A phenylalanine on one strand of the target, the UPF0336 protein Acel_0288 from Acidothermus, sits where both a strand and a helix of a 64-residue minibinder meet it. All structures and binding outcomes here are computed rather than measured.

Target sequence: MPAADLVGRSFAPDFPYEVSRSKIREFAAAIGDRHPAYHDVAAAQSLGHPDLVAPPTFAIVATLPASEQLVRDLGLDFASVVHGDQRFTLNRPIYAGDVLHVTVTVERARAVAGNTILTTRSDITDAARQPVGAAYTTLVIRESA

Starting binder: MKRRPVTMTGKTKDGKAILRLEIEYFDGEPLTEEEIKNIMRSVLYVFYGVPPEEEIEVTVEDEQ

A model of the two together, with the target as the first chain:
């Protein structure tokens, strides 16, 4: 199948991602980031946030599963994925209580030496349909023999 | 006024996880060295499972 036929293919999960305090704390702890606004609601509120604020790259928690499903829907083996470049364009912070709608789309696709190289764009909107951010991921995926 | 994206490369000491990351941030304040390292750790964690105690090297690309 020509790689160009993959461009424009998309996936959106059936349910939005509901951002919890517990997941924000887990994410921050897993990266060793002890910034109080990621862990303590009162600390986050003293800085002007409505609730816990997520670390800036937290969006990847919501977008990666959608990307994985898109890759599987394309008939490609996500277990063979090598992650290349990652880019974020963030419009606002993510907070506990946010409800995130994700759509991932193949923006570019190339076939090179038995690999498929995809660039995906994940658009993230909130419950009010306002943009939260976008994530761009380059994936190198070995095609099945 | 216009923010420039920050581009960084992060890798584990053993070289098994290497990632180039660009982030365009919504607020205009400069990122500190600690913030840059934590940003890279978060993506290395999600993509490769790199734990916080593992040494990583982060290089910021020249964004003159």
């Amino acid at each position: 199948m020509p790689a160009a036929d993959l461009v424009g293919r998309s996936f959106a999960p059936d349910f939005p991602y509901e951002v919890s305090r517990s997941k924000i704390r887990e994410f921050a702890a897993a990266i060793g980031d002890r910034h109080p606004a990621y862990h303590d609601v009162a600390a986050a509120q003293s800085l002007g946030h409505p609730d816990l604020v997520a670390p800036p790259t937290f969006a990847i928690v919501a977008t990666l599963p959608a990307s994985e499903q898109l890759v599987r829907d394309l008939g490609l083996d996500f277990a063979s994925v090598v992650h290349g470049d990652q880019r974020f364009t963030l419009n606002r912070p993510i907070y506990a209580g946010d409800v995130l709608h994700v759509t991932v789309t193949v923006e570019r696709a190339r076939a090179v030496a038995g690999n498929t190289i995809l660039t995906t764009r994940s658009d993230i909107t909130d419950a009010a349909r306002q943009p939260v951010g976008a994530a761009y991921t380059t994936l190198v995926i070995r095609e099945s023999a | 006024m216009k923010r420039r994206p920050v581009t960084m490369t992060g890798k584990t000491k053993d070289g098994k996880a290497i990632l180039r990351l660009e982030i365009e941030y919504f607020d205009g304040e400069p990122l500190t060295e600690e913030e840059i390292k934590n940003i890279m750790r978060s993506v290395l964690y999600v993509f490769y499972g790199v734990p916080p105690e593992e040494e990583i090297e982060v290089t910021v690309e020249d964004e003159q």

That phenylalanine is the target's Phe88. The binder's second strand pairs with the target's strand through backbone hydrogen bonds to Gln86, Phe88 and Leu90. The binder's helix lies against the target's helical residues, including Ile31, Pro56, Thr57 and Ile60. Each variant makes substitutions in the binder and is compared with the current lead, the best design so far.

What is the verdict on I23W: a help, a hindrance, or neither for binding?

Result: A large hindrance, by prediction. Ile23, on the binder's second strand, rests against the target's Phe88 and Leu90. With tryptophan there, the binder cannot be placed on the target with any confidence. The double ring may be too bulky to fit beside the paired strands. The starting design remains the lead.

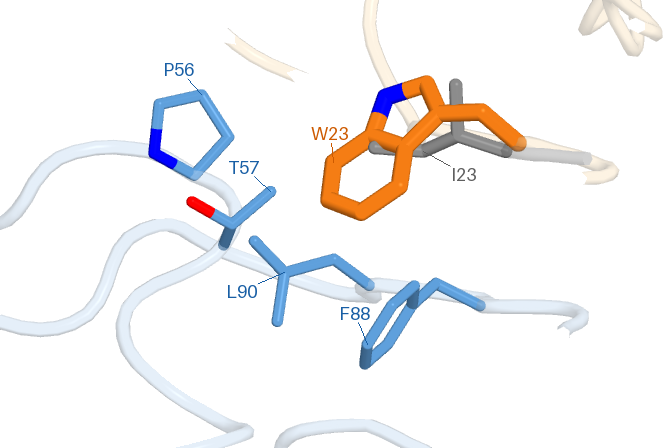
I23W near the target's Phe88 and Leu90, with the old side chain gray, the new one orange and target residues blue. Dashes in these pictures mark polar contacts in a single prediction; the discussion ignores those that don't recur across predictions.

Would I39M make the binder better?

Result: Probably, yes. In the binder's helix, Ile39 touches the target's Pro56, while Met39 reaches Thr57 as well. A longer, unbranched side chain plausibly follows this surface more closely. Elsewhere, the binder's Arg20 gains a backbone hydrogen bond to the target's Gly84, though its Ile23 loses touch with Phe88 and Leu90, and its Phe26 with Leu90. I39M is carried forward.

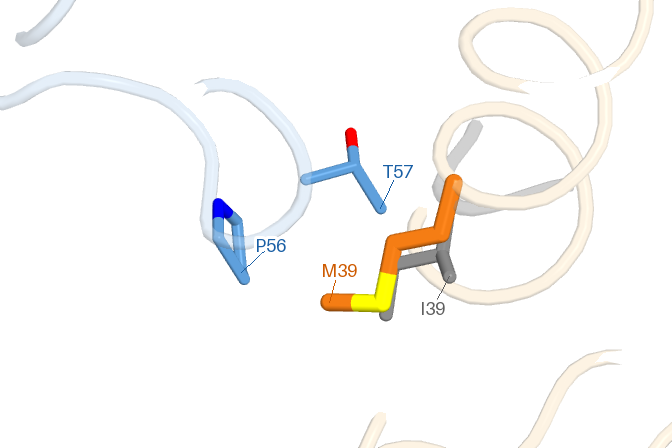
I39M beside the target's Pro56 and Thr57.

Do Y25L and P52K together weaken or strengthen the binder's grip?

Result: They are predicted to strengthen it. On the binder's strand, Leu25 keeps the tyrosine's contacts with the target's Pro56 and Leu90. In the loop after the helix, Lys52 touches the target's Ala30 and Ile31 as proline did, and adds a hydrogen bond to the backbone of Ala29. The binder's Ile23 also regains contact with Phe88. The new bond may contribute, but the credit cannot be divided, and both substitutions join the lead.

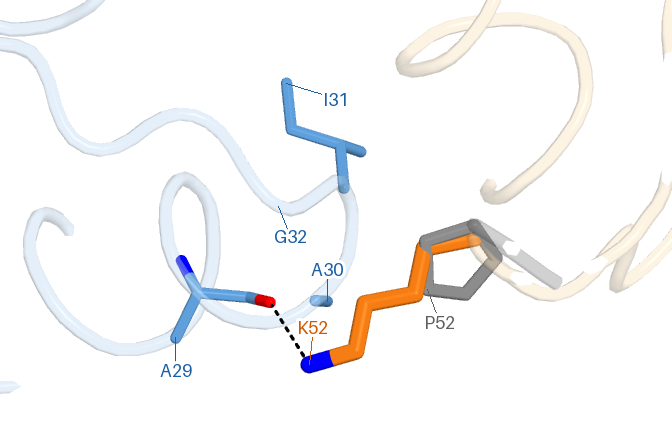
P52K beside the target's Ala29, Ala30, Ile31 and Gly32.

Are R20Y and E24D a help, a hindrance, or neither?

Result: Neither, really, as modelled. Both lie on the binder's pairing strand. Tyr20 keeps arginine's contact with the target's Asp85 and its backbone bond to Gln86, but loses the one to Gly84. Asp24, like glutamate, touches Thr89 and bonds to the backbone of Phe88 and Leu90. The pairing largely survives, presumably because it uses main-chain atoms. The lead is unchanged.

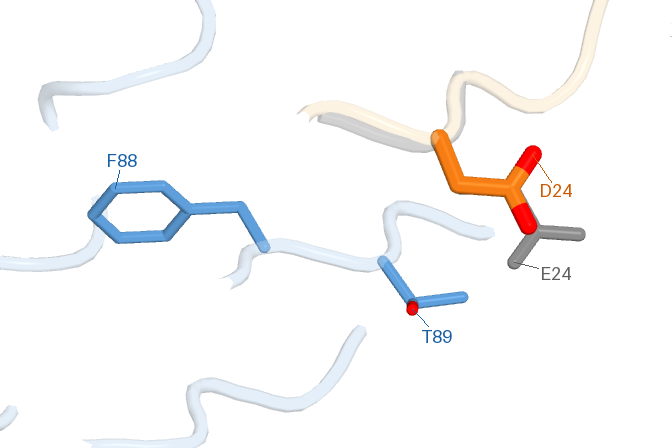
E24D beside the target's Phe88 and Thr89.

Would F47Y improve the binder?

Result: Probably not; predicted binding looks unchanged. Phe47, late in the binder's helix, lies against the target's Ile60, His83 and Gln86. Tyrosine keeps these contacts, reaches Leu64 and hydrogen bonds to Gln86. Burying a hydroxyl means stripping away its water, which may offset the new bond. The lead keeps Phe47.

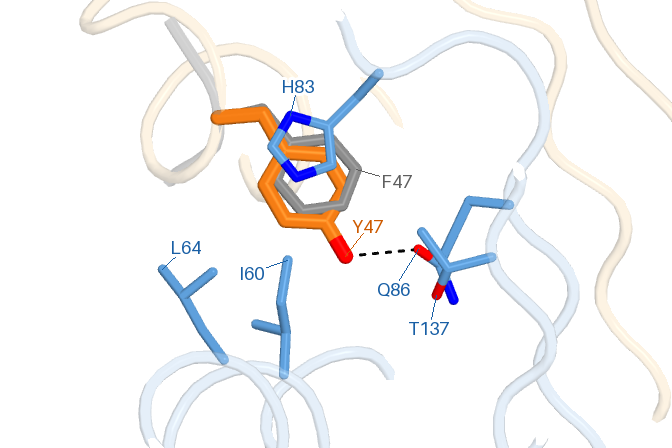
F47Y among the target's Ile60, Leu64, His83 and Gln86.

Is the grip weaker or stronger with E24L and F47H?

Result: Weaker, according to the prediction. Leu24 preserves glutamate's contacts along the target's strand. His47 hydrogen bonds to the target's Gln86 and touches Leu64, but gives up phenylalanine's packing against Ile60, His83 and Gln86. The binder's Tyr48 loses its bond to the His83 backbone, while its Ile18 and Leu19 make new contacts around Gly84. The smaller, more polar ring is a plausible cause, though the pair leaves this unproven. Neither is kept.

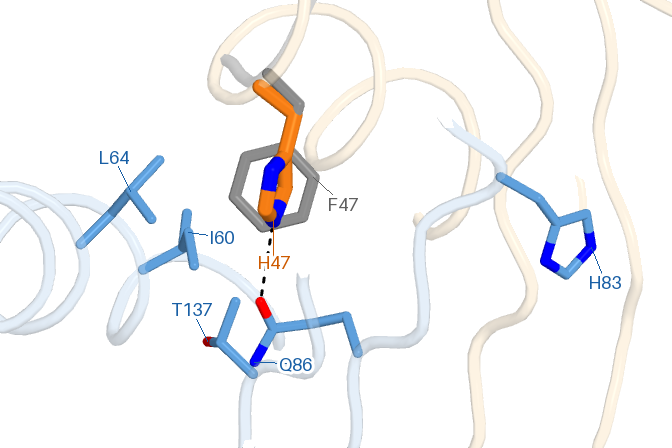
F47H among the target's Ile60, Leu64, His83 and Gln86.

Does M39L help binding, hinder it, or neither?

Result: Neither, in the computed comparison. Leucine at this helix position touches the target's Pro56 and Thr57 just as methionine does, although the binder's Ile23 slips away from Phe88. Both residues reach Thr57, which the original isoleucine did not, so the spot seems to suit a nonpolar chain that does not branch next to the backbone. Met39 stays.

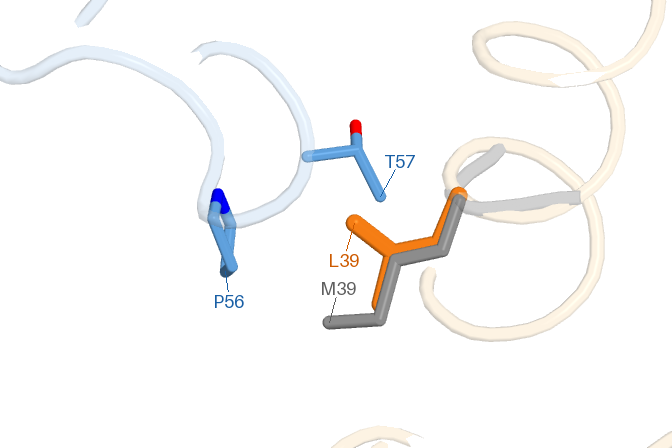
M39L beside the target's Pro56 and Thr57.

Would L25A with F47L make a better binder?

Result: Probably not; the prediction is about the same. Ala25 loses leucine's contact with the target's Pro56 and only grazes Leu90. Leu47 keeps Ile60 and His83, trading Gln86 for Leu64. The binder's Val46 gains contact with the target's Phe27, and its Lys52 loses the bond to Ala29. Leucine may be hydrophobic enough to stand in for the ring, but the contacts do not explain why the losses cost so little. The lead stands.

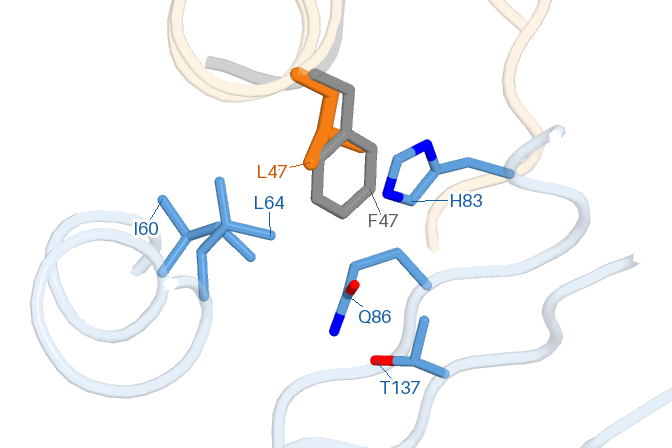
F47L among the target's Ile60, Leu64, His83 and Gln86.

Do F26E and F47N loosen or tighten the grip?

Result: They are predicted to loosen it greatly. Phe26, in the loop after the binder's pairing strand, covers the target's Leu90, Asn91, Arg92 and Pro93 and makes a backbone bond to Leu90. Glu26 holds no lasting contact. Asn47 touches Ile60 and hydrogen bonds to Gln86, but leaves His83. The binder's Arg41, Tyr45 and Tyr48 also lose contacts, while its Ile18 and Leu19 gain some. Replacing broad rings with polar groups likely costs buried surface at both ends of the site. Both are dropped.

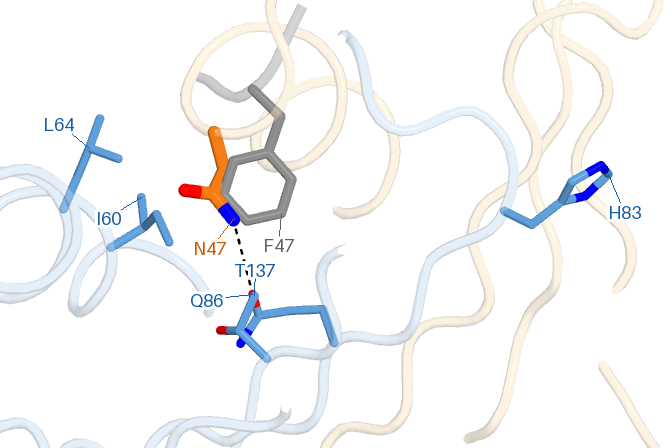
F47N among the target's Ile60, Leu64, His83 and Gln86.

What is the verdict on L21T with E22D: help, hindrance, or neither?

Result: A predicted hindrance. On the binder's strand, Thr21 still touches the target's Gln86 and Phe88, but offers less nonpolar surface than leucine. Asp22 keeps the backbone bonds and still touches the target's Arg87, yet loses glutamate's salt bridge to it, probably because it is shorter. Either change could be responsible, and new contacts from the binder's Leu19, Tyr45 and Tyr48 do not compensate. The lead keeps Leu21 and Glu22.

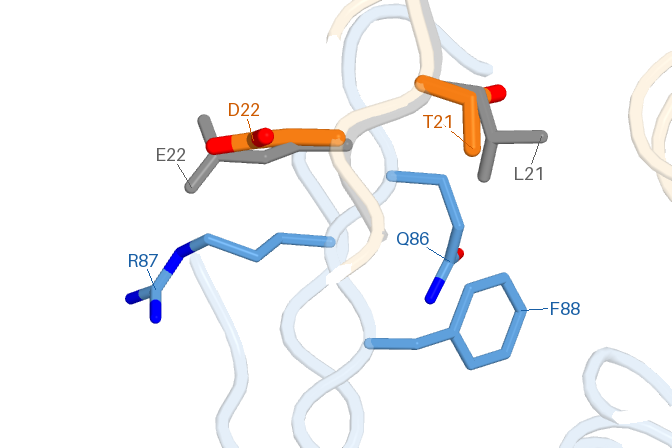
L21T and E22D beside the target's Gln86, Arg87 and Phe88.

Would V43M make the binder better?

Result: Probably, yes. From the binder's helix, Val43 touches the target's Thr57 and Phe88. Methionine keeps both and extends to Ile60 and Gln86, and the binder's Leu19 settles against His83 and Asp85. The long, flexible side chain appears to fill space between the target's helix and strand that valine leaves open. V43M enters the lead.

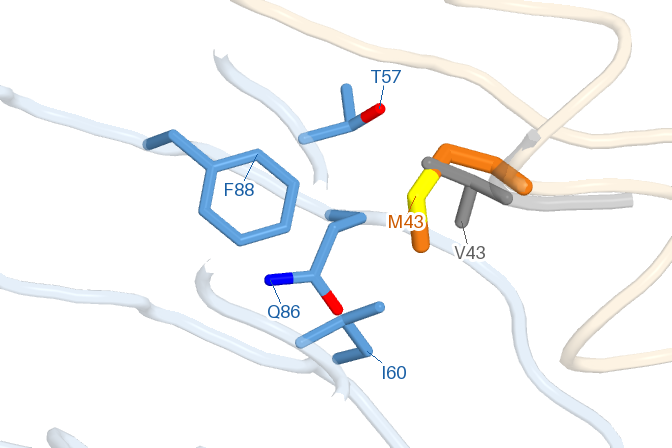
V43M among the target's Thr57, Ile60, Gln86 and Phe88.

Do M39L and F47N weaken or strengthen the hold on the target?

Result: They are expected to weaken it. Leu39 retains the target's Pro56 and Thr57, but Asn47 touches only His83, losing Ile60 and Gln86. The binder's Leu19 also loses its contacts, and its Arg20 the bond to Gly84. Since M39L alone made little difference in an earlier lead, the small, polar asparagine is the likelier cause. Neither is kept.

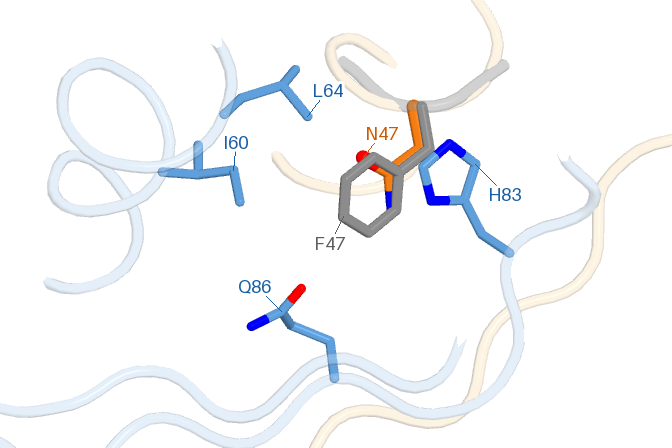
F47N among the target's Ile60, Leu64, His83 and Gln86.

Do V46K and Y48R help, hinder, or neither?

Result: Neither, really, by prediction. Near the end of the binder's helix, Lys46 keeps valine's contact with the target's Ile60 and adds Leu64, presumably through its hydrocarbon stem. Arg48 hydrogen bonds to the His83 backbone as tyrosine does. The binder's Leu19 contacts and the bond from its Arg20 to Gly84 are lost. Both new residues seem able to cover the old roles, and the lead is unchanged.

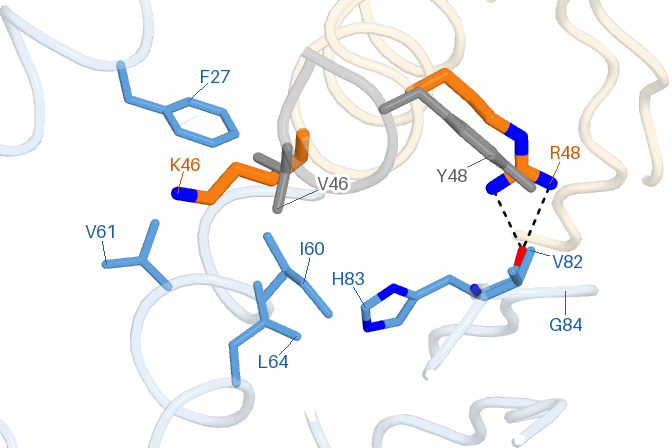
V46K and Y48R near the target's Ile60, Leu64 and His83.

Would I23V improve the binder?

Result: Probably not; modelled binding looks unchanged. Valine is a carbon smaller than isoleucine and still touches the target's Phe88. Both are compact, branched residues that suit a strand, and the contrast with tryptophan suggests this position tolerates trimming better than added bulk. Ile23 stays.

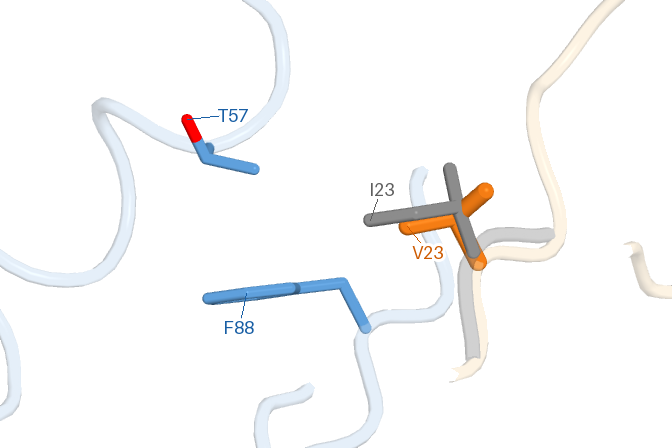
I23V near the target's Thr57 and Phe88.

Do P5K and F47Y weaken or strengthen the grip?

Result: They strengthen it, as computed. Position 5, on the binder's first strand, has no persistent target contact as either proline or lysine. Tyr47 keeps the ring's contacts with the target's Ile60, His83 and Gln86 and adds a hydrogen bond to Gln86. F47Y alone was neutral before Met43 arrived, so the gain could reflect its new surroundings, a more regular strand without proline, or both. Both substitutions are carried forward.

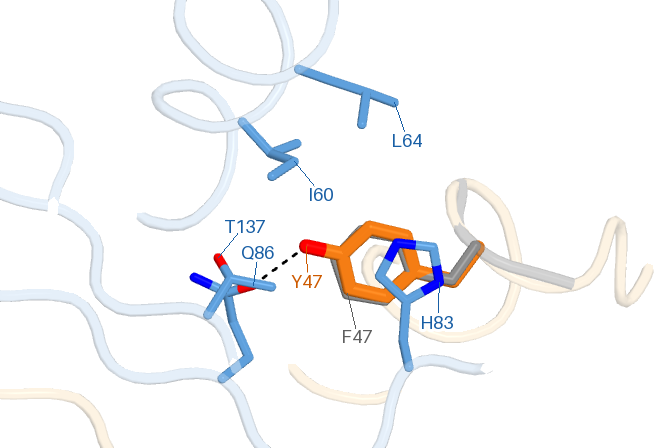
F47Y among the target's Ile60, His83 and Gln86.

Is Y48F a help, a hindrance, or neither?

Result: A hindrance, in the prediction. Tyr48, at the end of the binder's helix, hydrogen bonds to the backbone of the target's His83. Phenylalanine lacks the hydroxyl and merely leans against that residue. Arginine kept the bond in a variant that held level, which suggests that a hydrogen bond donor matters more here than a ring. Tyr48 stays.

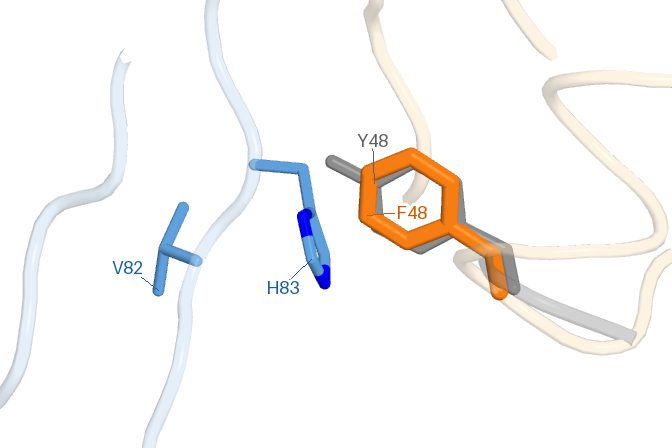
Y48F beside the target's Val82 and His83.

The best design carries P5K, Y25L, I39M, V43M, F47Y and P52K. It is predicted to bind far better than the starting design, with a confidently modelled interface.

Final binder: MKRRKVTMTGKTKDGKAILRLEIELFDGEPLTEEEIKNMMRSMLYVYYGVPKEEEIEVTVEDEQ

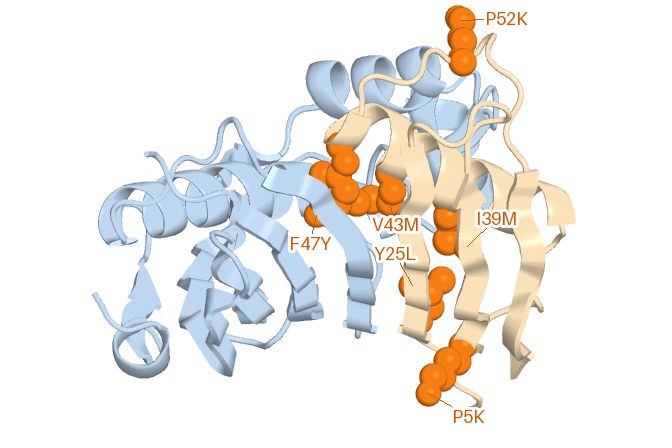
The whole final complex, with the target pale blue, the binder pale orange and side chains that differ from the start as orange spheres.

For this target, the predictions favor a binder strand paired with the target's backbone from Gly84 to Leu90. Along it, they favor keeping the binder's Leu21 against the target's Phe88, Glu22 within reach of Arg87, a compact isoleucine or valine at 23, and Phe26 over Leu90 to Pro93. The evidence for 21, 22 and 26 comes only from paired substitutions, as do the hints that 20, 24, 25 and 46 are forgiving.

On the binder's helix, they favor methionine or leucine at 39 against the target's Pro56 and Thr57, and methionine at 43 spanning Ile60 and Phe88. Position 47 suits a sizeable hydrophobic side chain, such as tyrosine or phenylalanine, and 48 a donor to the target's His83 backbone. Lysine at 52 can add a bond to the target's Ala29. The predictions weigh against tryptophan at 23, phenylalanine at 48 and, less directly, histidine or asparagine at 47 and glutamate at 26.